The target is a SnoaL-like domain-containing protein from Paenibacillaceae.

Target sequence: MMSREMKDMIDSYVQAYNTFDIEGMMSFLHDDITFRNIAGGEITTQTQGIQQFRELAQQSAAMFAVRCQTITGYNMSDNCIEVGITYTGTFAVDLPNGYKSGERLELTGTSKFKIADDKIILIEDYS

Starting nanobody: EVQLVESGGGLVQPGGSLRLSCAASGVNSRNSTMGWFRQAPGKGREFVATHLLSRFIDRTNYADSVKGRFTISRDNAGNSVYLQMNSLRAEDTAVYYCLFSGIVSLTPPRPVEYWGQGTQVTVSS

The two are predicted to dock like this:
Amino acid sequence: MMSREMKDMIDSYVQAYNTFDIEGMMSFLHDDITFRNIAGGEITTQTQGIQQFRELAQQSAAMFAVRCQTITGYNMSDNCIEVGITYTGTFAVDLPNGYKSGERLELTGTSKFKIADDKIILIEDYS
Amino acid sequence: EVQLVESGGGLVQPGGSLRLSCAASGVNSRNSTMGWFRQAPGKGREFVATHLLSRFIDRTNYADSVKGRFTISRDNAGNSVYLQMNSLRAEDTAVYYCLFSGIVSLTPPRPVEYWGQGTQVTVSS
């Protein structure tokens, strides 16, 4: 896949995320997708296959009233694209650590995407 | 690696004051709660005070038993939290533990807790 096509795919995936379009997100994914969240060098969440990832994406969407990933930079190589991400959102629910529904969140991190068969087959979120 | 280091505990007479400090390393302290819990011998861990700090929120909470006597504060970077303890009483005797709770994932948003090793506060005449 050409670098511009990879960039356009990731941009479109992020747009689907930002608009709560779960099936739009899934349309870019390989059936065998692996998702990992890595914090402090450790995997804190992992899914295997599109069904597990869909369930996780649905859970995540339900916890926000508004959410927005903003890509701050791209680093591309063969079939791999890494992006800098600023995450912002407004919670739809209370959390145990004292956040309340309606309160804002902002985080930064990076995401790594791998492409196979013109689909995203790996997503790793680093924070 | 996340590390929380408490200091400032000790022996003090009733009515006295102590200031506890906790320094966090290996954390992103944005959008985090830091605070203090305590545990007296033979009892469970009890909430004392928390400070939720972000770009949008600066909120403190206190247990009723310490309101007006204890003040929680945080440095500008948000990596250190302090507990100023005034008008200390015998019932404040406990091991005080520092808490850090932050968001580690947005898929789904999930708080994580880290705890310090504790610092002893003893209020005795």

Structures and effects alike are computed, not measured: each effect comes from comparing predicted interfaces.

## Round 1: All three loops

Q: What does N31->A/L52->F/P109->R, one substitution in each CDR, do to the starting binder (numbered sequentially along each chain)?

A: The predicted effect is strongly negative. Binder N31 originally hydrogen-bonds to target Y99 and the E106 backbone, L52 rests on target G98 and Y99, and P109 meets target M63, F64 and F91. The variant cannot be placed reliably, and no single substitution can be blamed.

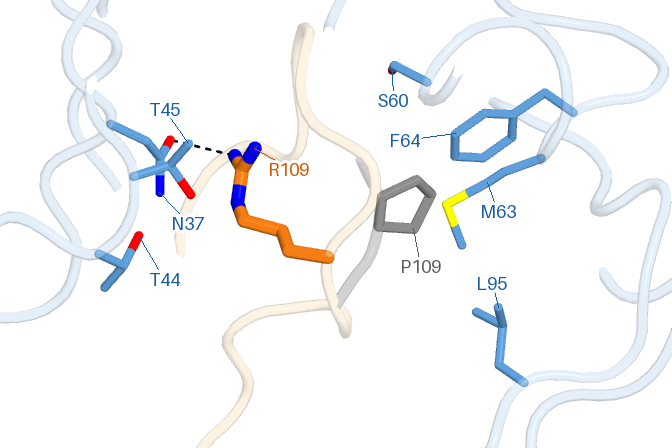
P109->R near target S60, M63 and F64, with the old side chain gray, the new one orange and target residues blue. Only one of the repeated predictions is pictured each time, with dashes for its possible hydrogen bonds; only those that persist from model to model count as bonds in the text.

## Round 2: Position 59

Q: How does R59->A in CDR2 fare?

A: Its predicted effect is negative. The arginine forms a salt bridge with target E103 and a hydrogen bond to the G98 backbone. Alanine's side chain can make neither, a likely explanation, although the new pose is uncertain.

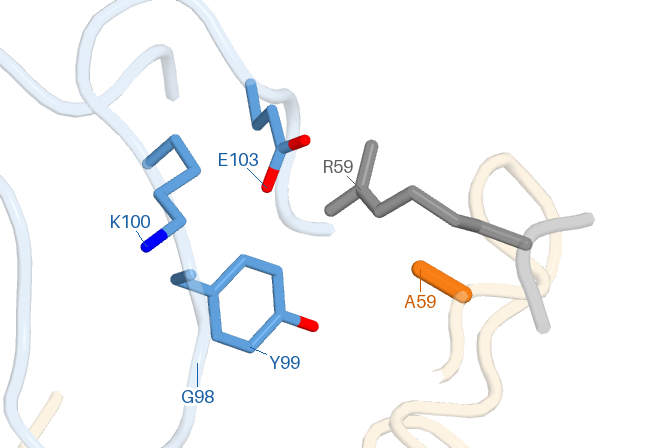
R59->A beside target G98 and E103.

## Round 3: Position 33

Q: What follows from T33->Y in CDR1?

A: The predicted effect is negative. Threonine hydrogen-bonds to the backbone of target N97. Tyrosine may hold its hydroxyl too far out to do the same, but no dependable pose confirms this.

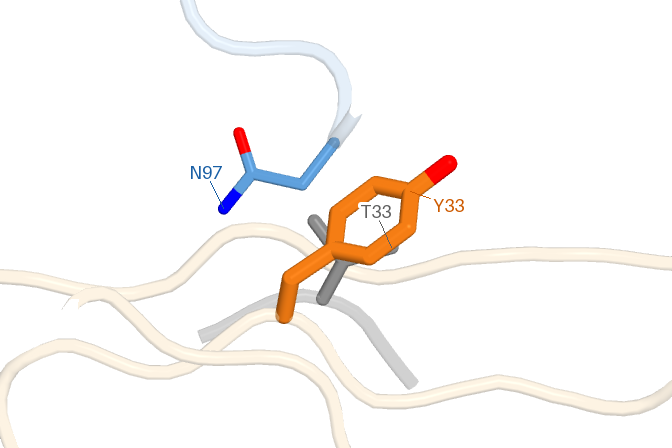
T33->Y beside target N97.

## Round 4: Position 52

Q: What does L52->F do alone?

A: It has a negative predicted effect. This CDR2 leucine lies against target loop residues G98 and Y99. A rigid ring may be too bulky there, though its placement is unresolved.

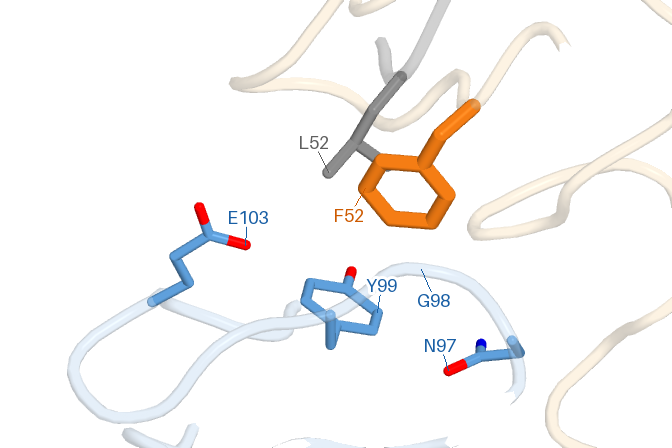
L52->F near target G98 and Y99.

## Round 5: Position 101

Q: And S101->Y in CDR3?

A: The predicted effect comes out negative. Serine only grazes target N97, so there is little contact to lose. Crowding is possible, but the variant's structure is too uncertain to say.

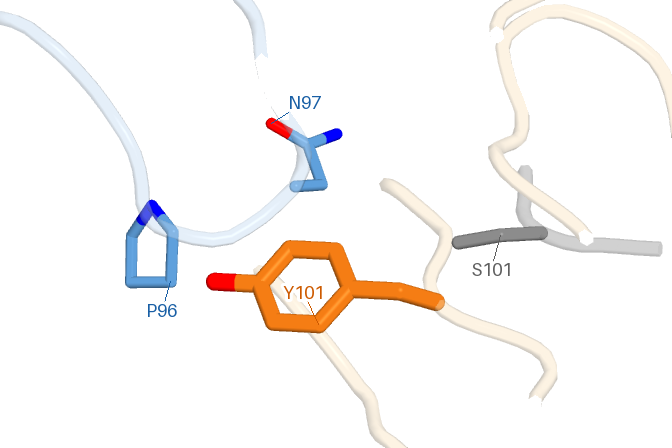
S101->Y beside target P96 and N97.

## Round 6: CDR1 and CDR3

Q: What comes of R30->P/S101->L/T107->N?

A: Together they have a negative predicted effect. Binder R30 and S101 merely brush target E106 and N97, while T107 sits against target F35, L56 and S60. No trustworthy pose emerges, leaving the cause open.

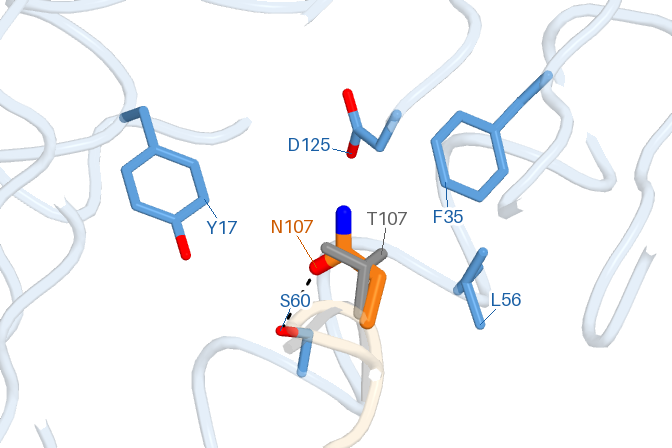
T107->N among target Y17, F35, L56 and S60.

## Round 7: Position 107

Q: What happens with T107->N by itself?

A: The predicted effect is positive, and this variant replaces the start as the working design. The residue leaves target F35, L56 and S60 for Y17, where a polar amide may be better suited. Binder S105 gains a hydrogen bond to target N37, although P109 loses target M63 and F91. Round 6's setback therefore seems to involve one or both of its other substitutions.

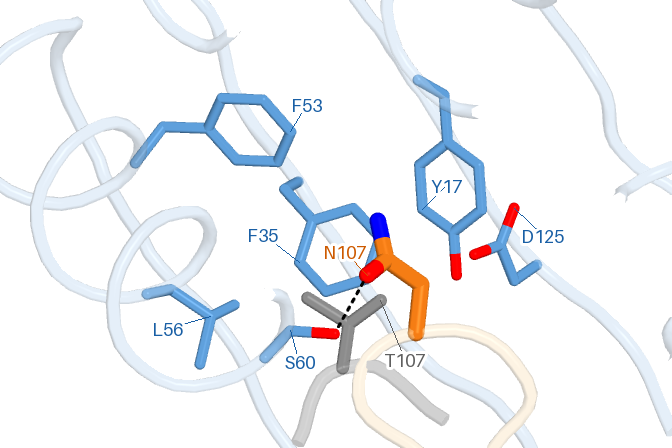
T107->N with target Y17, F35, L56 and D125.

## Round 8: CDR2 and CDR3

Q: How does the working design respond to R55->Y/F56->I/P109->N?

A: The predicted effect is negative. Tyrosine cannot reproduce binder R55's salt bridge to target E106. Binder F56's contact with target R104 and E106 may suffer too, as may P109's with target F64 and L105, but the new arrangement is unclear.

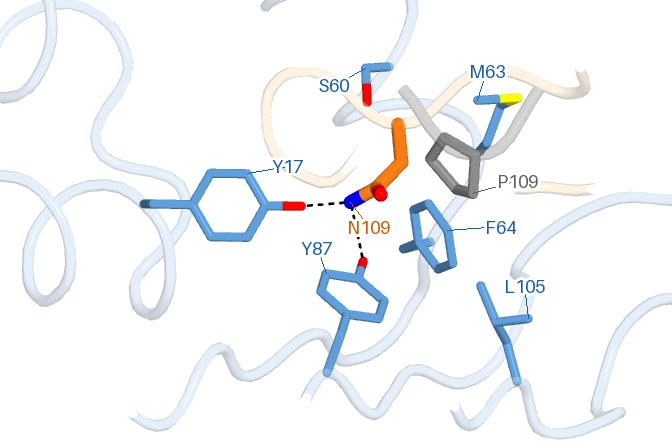
P109->N near target M63, F64 and L105.

## Round 9: Position 106

Q: What does L106->P do in CDR3?

A: It brings a positive predicted effect and is carried forward. Proline keeps leucine's contacts with target Y87 and L107 and trades G109 and D125 for F64. Binder P109 also regains target M63 and F91. A stiffer loop may present itself better to this hydrophobic patch.

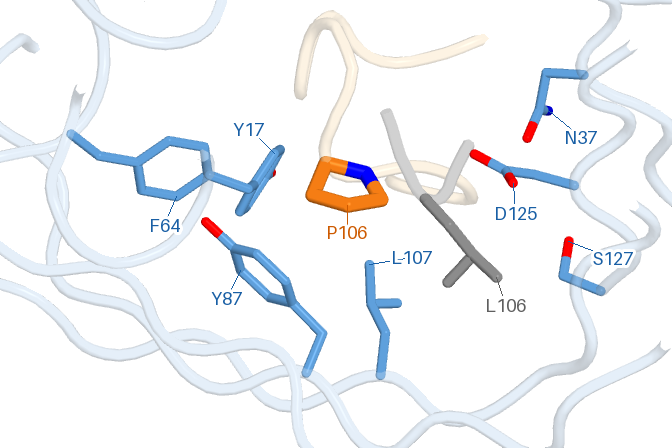
L106->P among target F64, Y87 and L107.

## Round 10: Position 110

Q: What about R110->L, further along CDR3?

A: Here the predicted effect is strongly negative. Arginine has no persistent target partner in the working design, whereas leucine touches target L56, Q59, S60 and M63. The contacts do not explain the result: added packing need not improve a design.

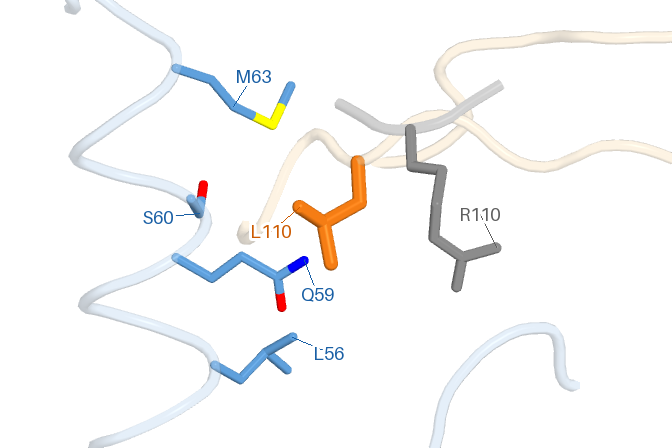
R110->L beside target L56, Q59, S60 and M63.

## Round 11: Along CDR3

Q: Where does V104->T/P106->L/R110->L lead?

A: To a negative predicted effect. Binder T104 keeps the backbone hydrogen bond to target S127 but loses valine's contact with target A39. Binder L106 exchanges target F64 for I85, and L110 meets target M63. Given round 10, R110->L is a plausible contributor.

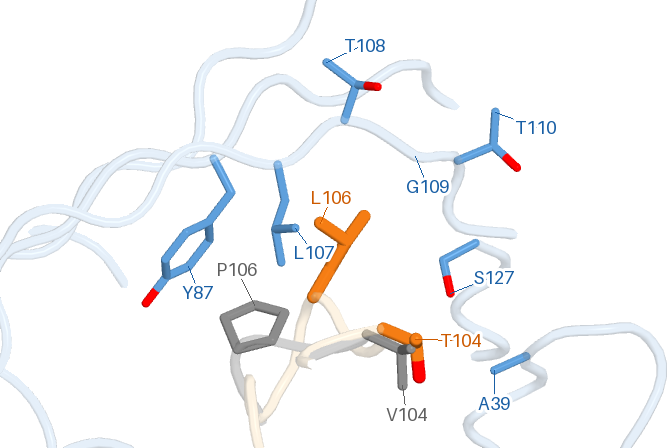
P106->L and V104->T with target A39, Y87, L107 and S127.

## Round 12: CDR2 and position 106

Q: What results from L52->I/R55->P/P106->T?

A: The combination's predicted effect is negative. Binder I52 retains target G98 and Y99, but P55 reduces the salt bridge with target E106 to simple contact, and T106 loses target L107. Binder N107 also lets go of target Y17. New backbone hydrogen bonds to target N97 and Y99 apparently do not compensate.

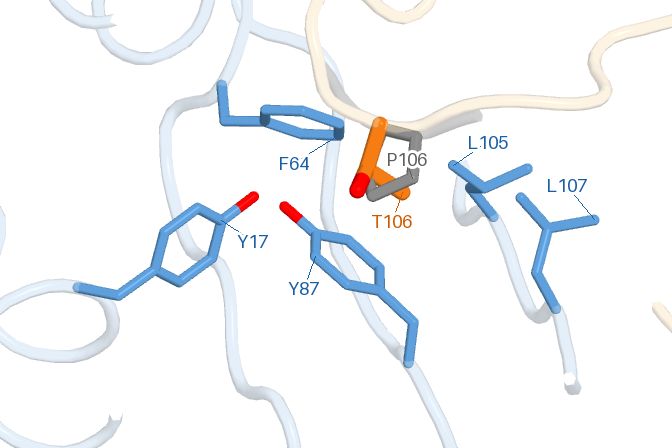
P106->T near target F64, Y87 and L107.

## Round 13: Three prolines

Q: How does P106->V/P108->R/P111->V play out in CDR3?

A: The predicted effect is negative, and large. Binder V106 moves to target I85, T108 and G109, and V111 swaps target P96 for L95. Binder R108 brings a charge against hydrophobic target F35 and L56. That mismatch, or a looser loop, may outweigh new backbone hydrogen bonds to target Y17, Q69 and D125.

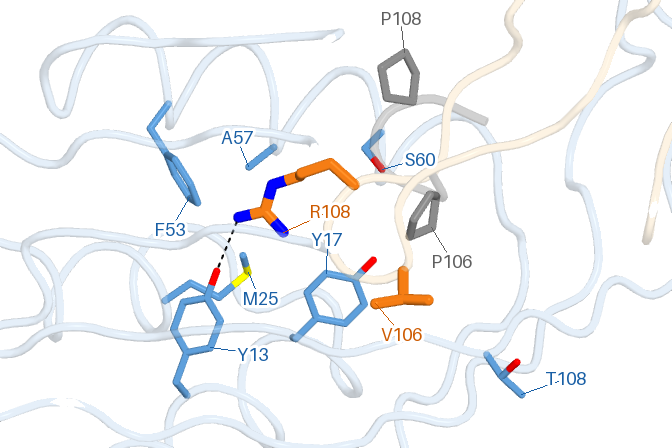
P106->V and P108->R near target Y17, F53, S60 and T108, with the old binder laid onto the new pose.

## Round 14: Positions 30, 33 and 101

Q: What does R30->G/T33->V/S101->G produce?

A: A strongly negative predicted effect. Valine lacks the hydroxyl that links binder T33 to the target N97 backbone. Binder R30 and S101 hardly reach the target, but glycines could loosen their loops. Without a credible pose, both explanations remain tentative.

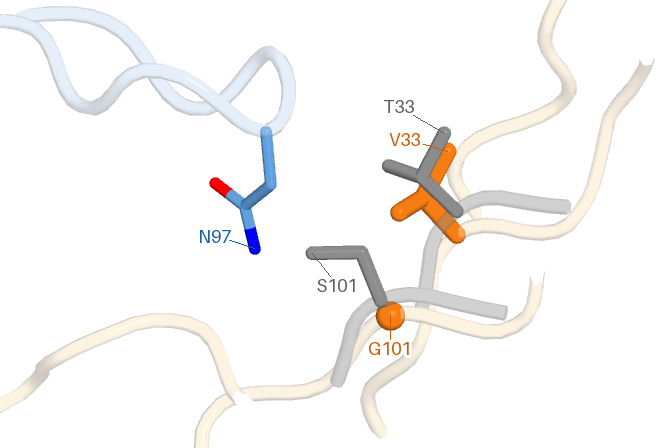
T33->V and S101->G beside target N97.

## Round 15: Positions 104, 106 and 108

Q: How does V104->E/P106->L/P108->L fare in CDR3?

A: Its predicted effect is positive, and all three substitutions enter the working design. The pose shifts. Binder E104 gives up target A39 and S127 for hydrogen bonds to N37 and T44. Binder L106 leaves the F64 patch to lie against target I85, G109 and T110, its backbone bonding to target Y17, Q69 and D125. Where P108 touches target L56 and S60, L108 reaches F35, F53, L56 and A57, a nonpolar group that plausibly suits leucine better than round 13's arginine.

Elsewhere, binder E1 and G26 gain backbone bonds to target G40, while N31 loses its bond to target Y99. Credit belongs to the combination, especially since P106->L also appears in round 11.

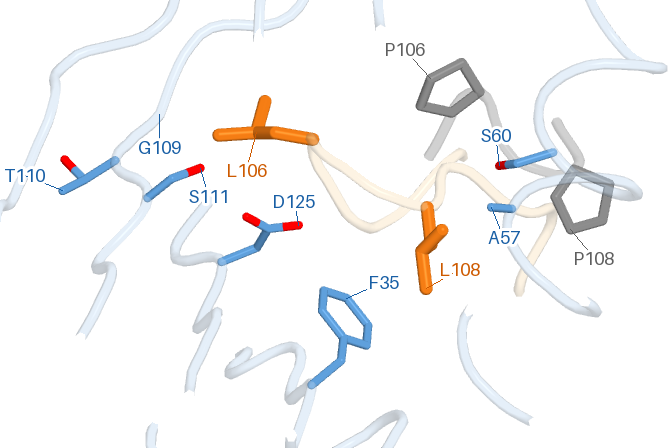
P106->L and P108->L with target F35, A57, G109 and D125, the old binder laid onto the new pose.

## Round 16: Position 31

Q: What does N31->S do in CDR1?

A: The predicted effect is about neutral, so N31 stays. Serine preserves the hydrogen bond to the target E106 backbone, which may be why it is tolerated. Its own backbone gains a bond to target Y99, while binder S105 loses one to target N37.

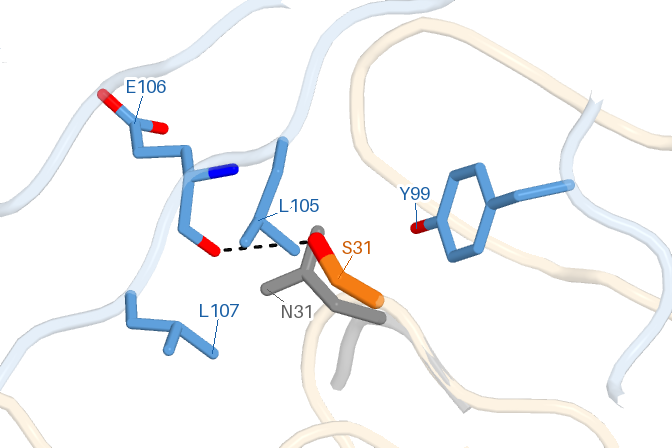
N31->S near target Y99 and E106.

## Round 17: Position 57

Q: And I57->L in CDR2?

A: The prediction is essentially unchanged, and I57 remains. Both isomers rest on target Y99 and E103, suggesting that the position of the branch matters little.

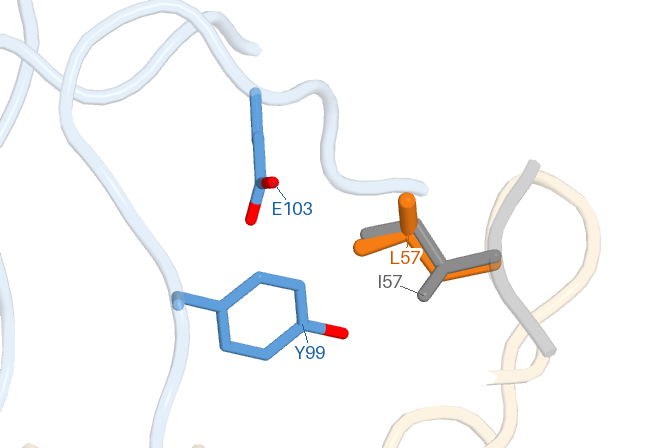
I57->L beside target Y99 and E103.

## What the predictions favor

The best design comes from round 15 and carries V104->E/T107->N/P108->L, with position 106 back at its original leucine. It is predicted to be far better than the start, with moderate confidence in its interface.

Final sequence: EVQLVESGGGLVQPGGSLRLSCAASGVNSRNSTMGWFRQAPGKGREFVATHLLSRFIDRTNYADSVKGRFTISRDNAGNSVYLQMNSLRAEDTAVYYCLFSGIESLNLPRPVEYWGQGTQVTVSS

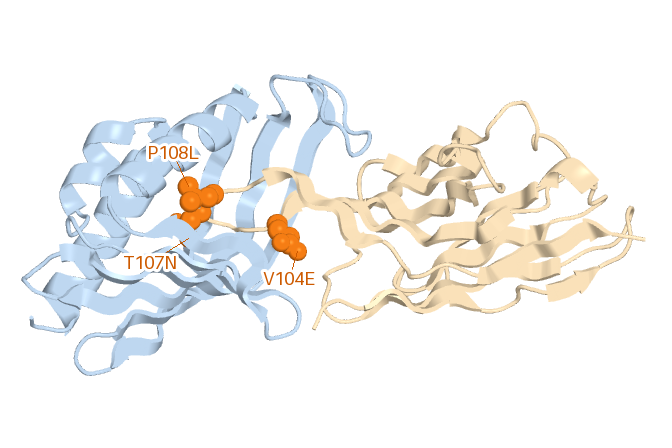
The final complex, with the target pale blue, the binder pale orange and side chains that differ from the start as orange spheres.

The predictions favor a CDR3 that combines polar and hydrophobic contacts. Asparagine at binder position 107, the only retained substitution tested alone, ends up hydrogen-bonding to target Q69, S111 and D125. Glutamate at 104 and leucines at 106 and 108 are favored as a set, supplying hydrogen bonds to target N37 and T44 and packing on the target's strands and its F53–A57 helix. Binder P109 stays against target F64 and Y87.

Along the target's N97–E106 stretch, the predictions favor keeping a small hydrogen-bonding side chain at binder position 31, threonine at 33, aliphatic residues at 52 and 57, and arginine at 59 and probably 55 to pair with target glutamates. They disfavor the aromatic replacements tried at 33, 52 and 101, leucine at 110 and, less certainly, a positive charge at 108.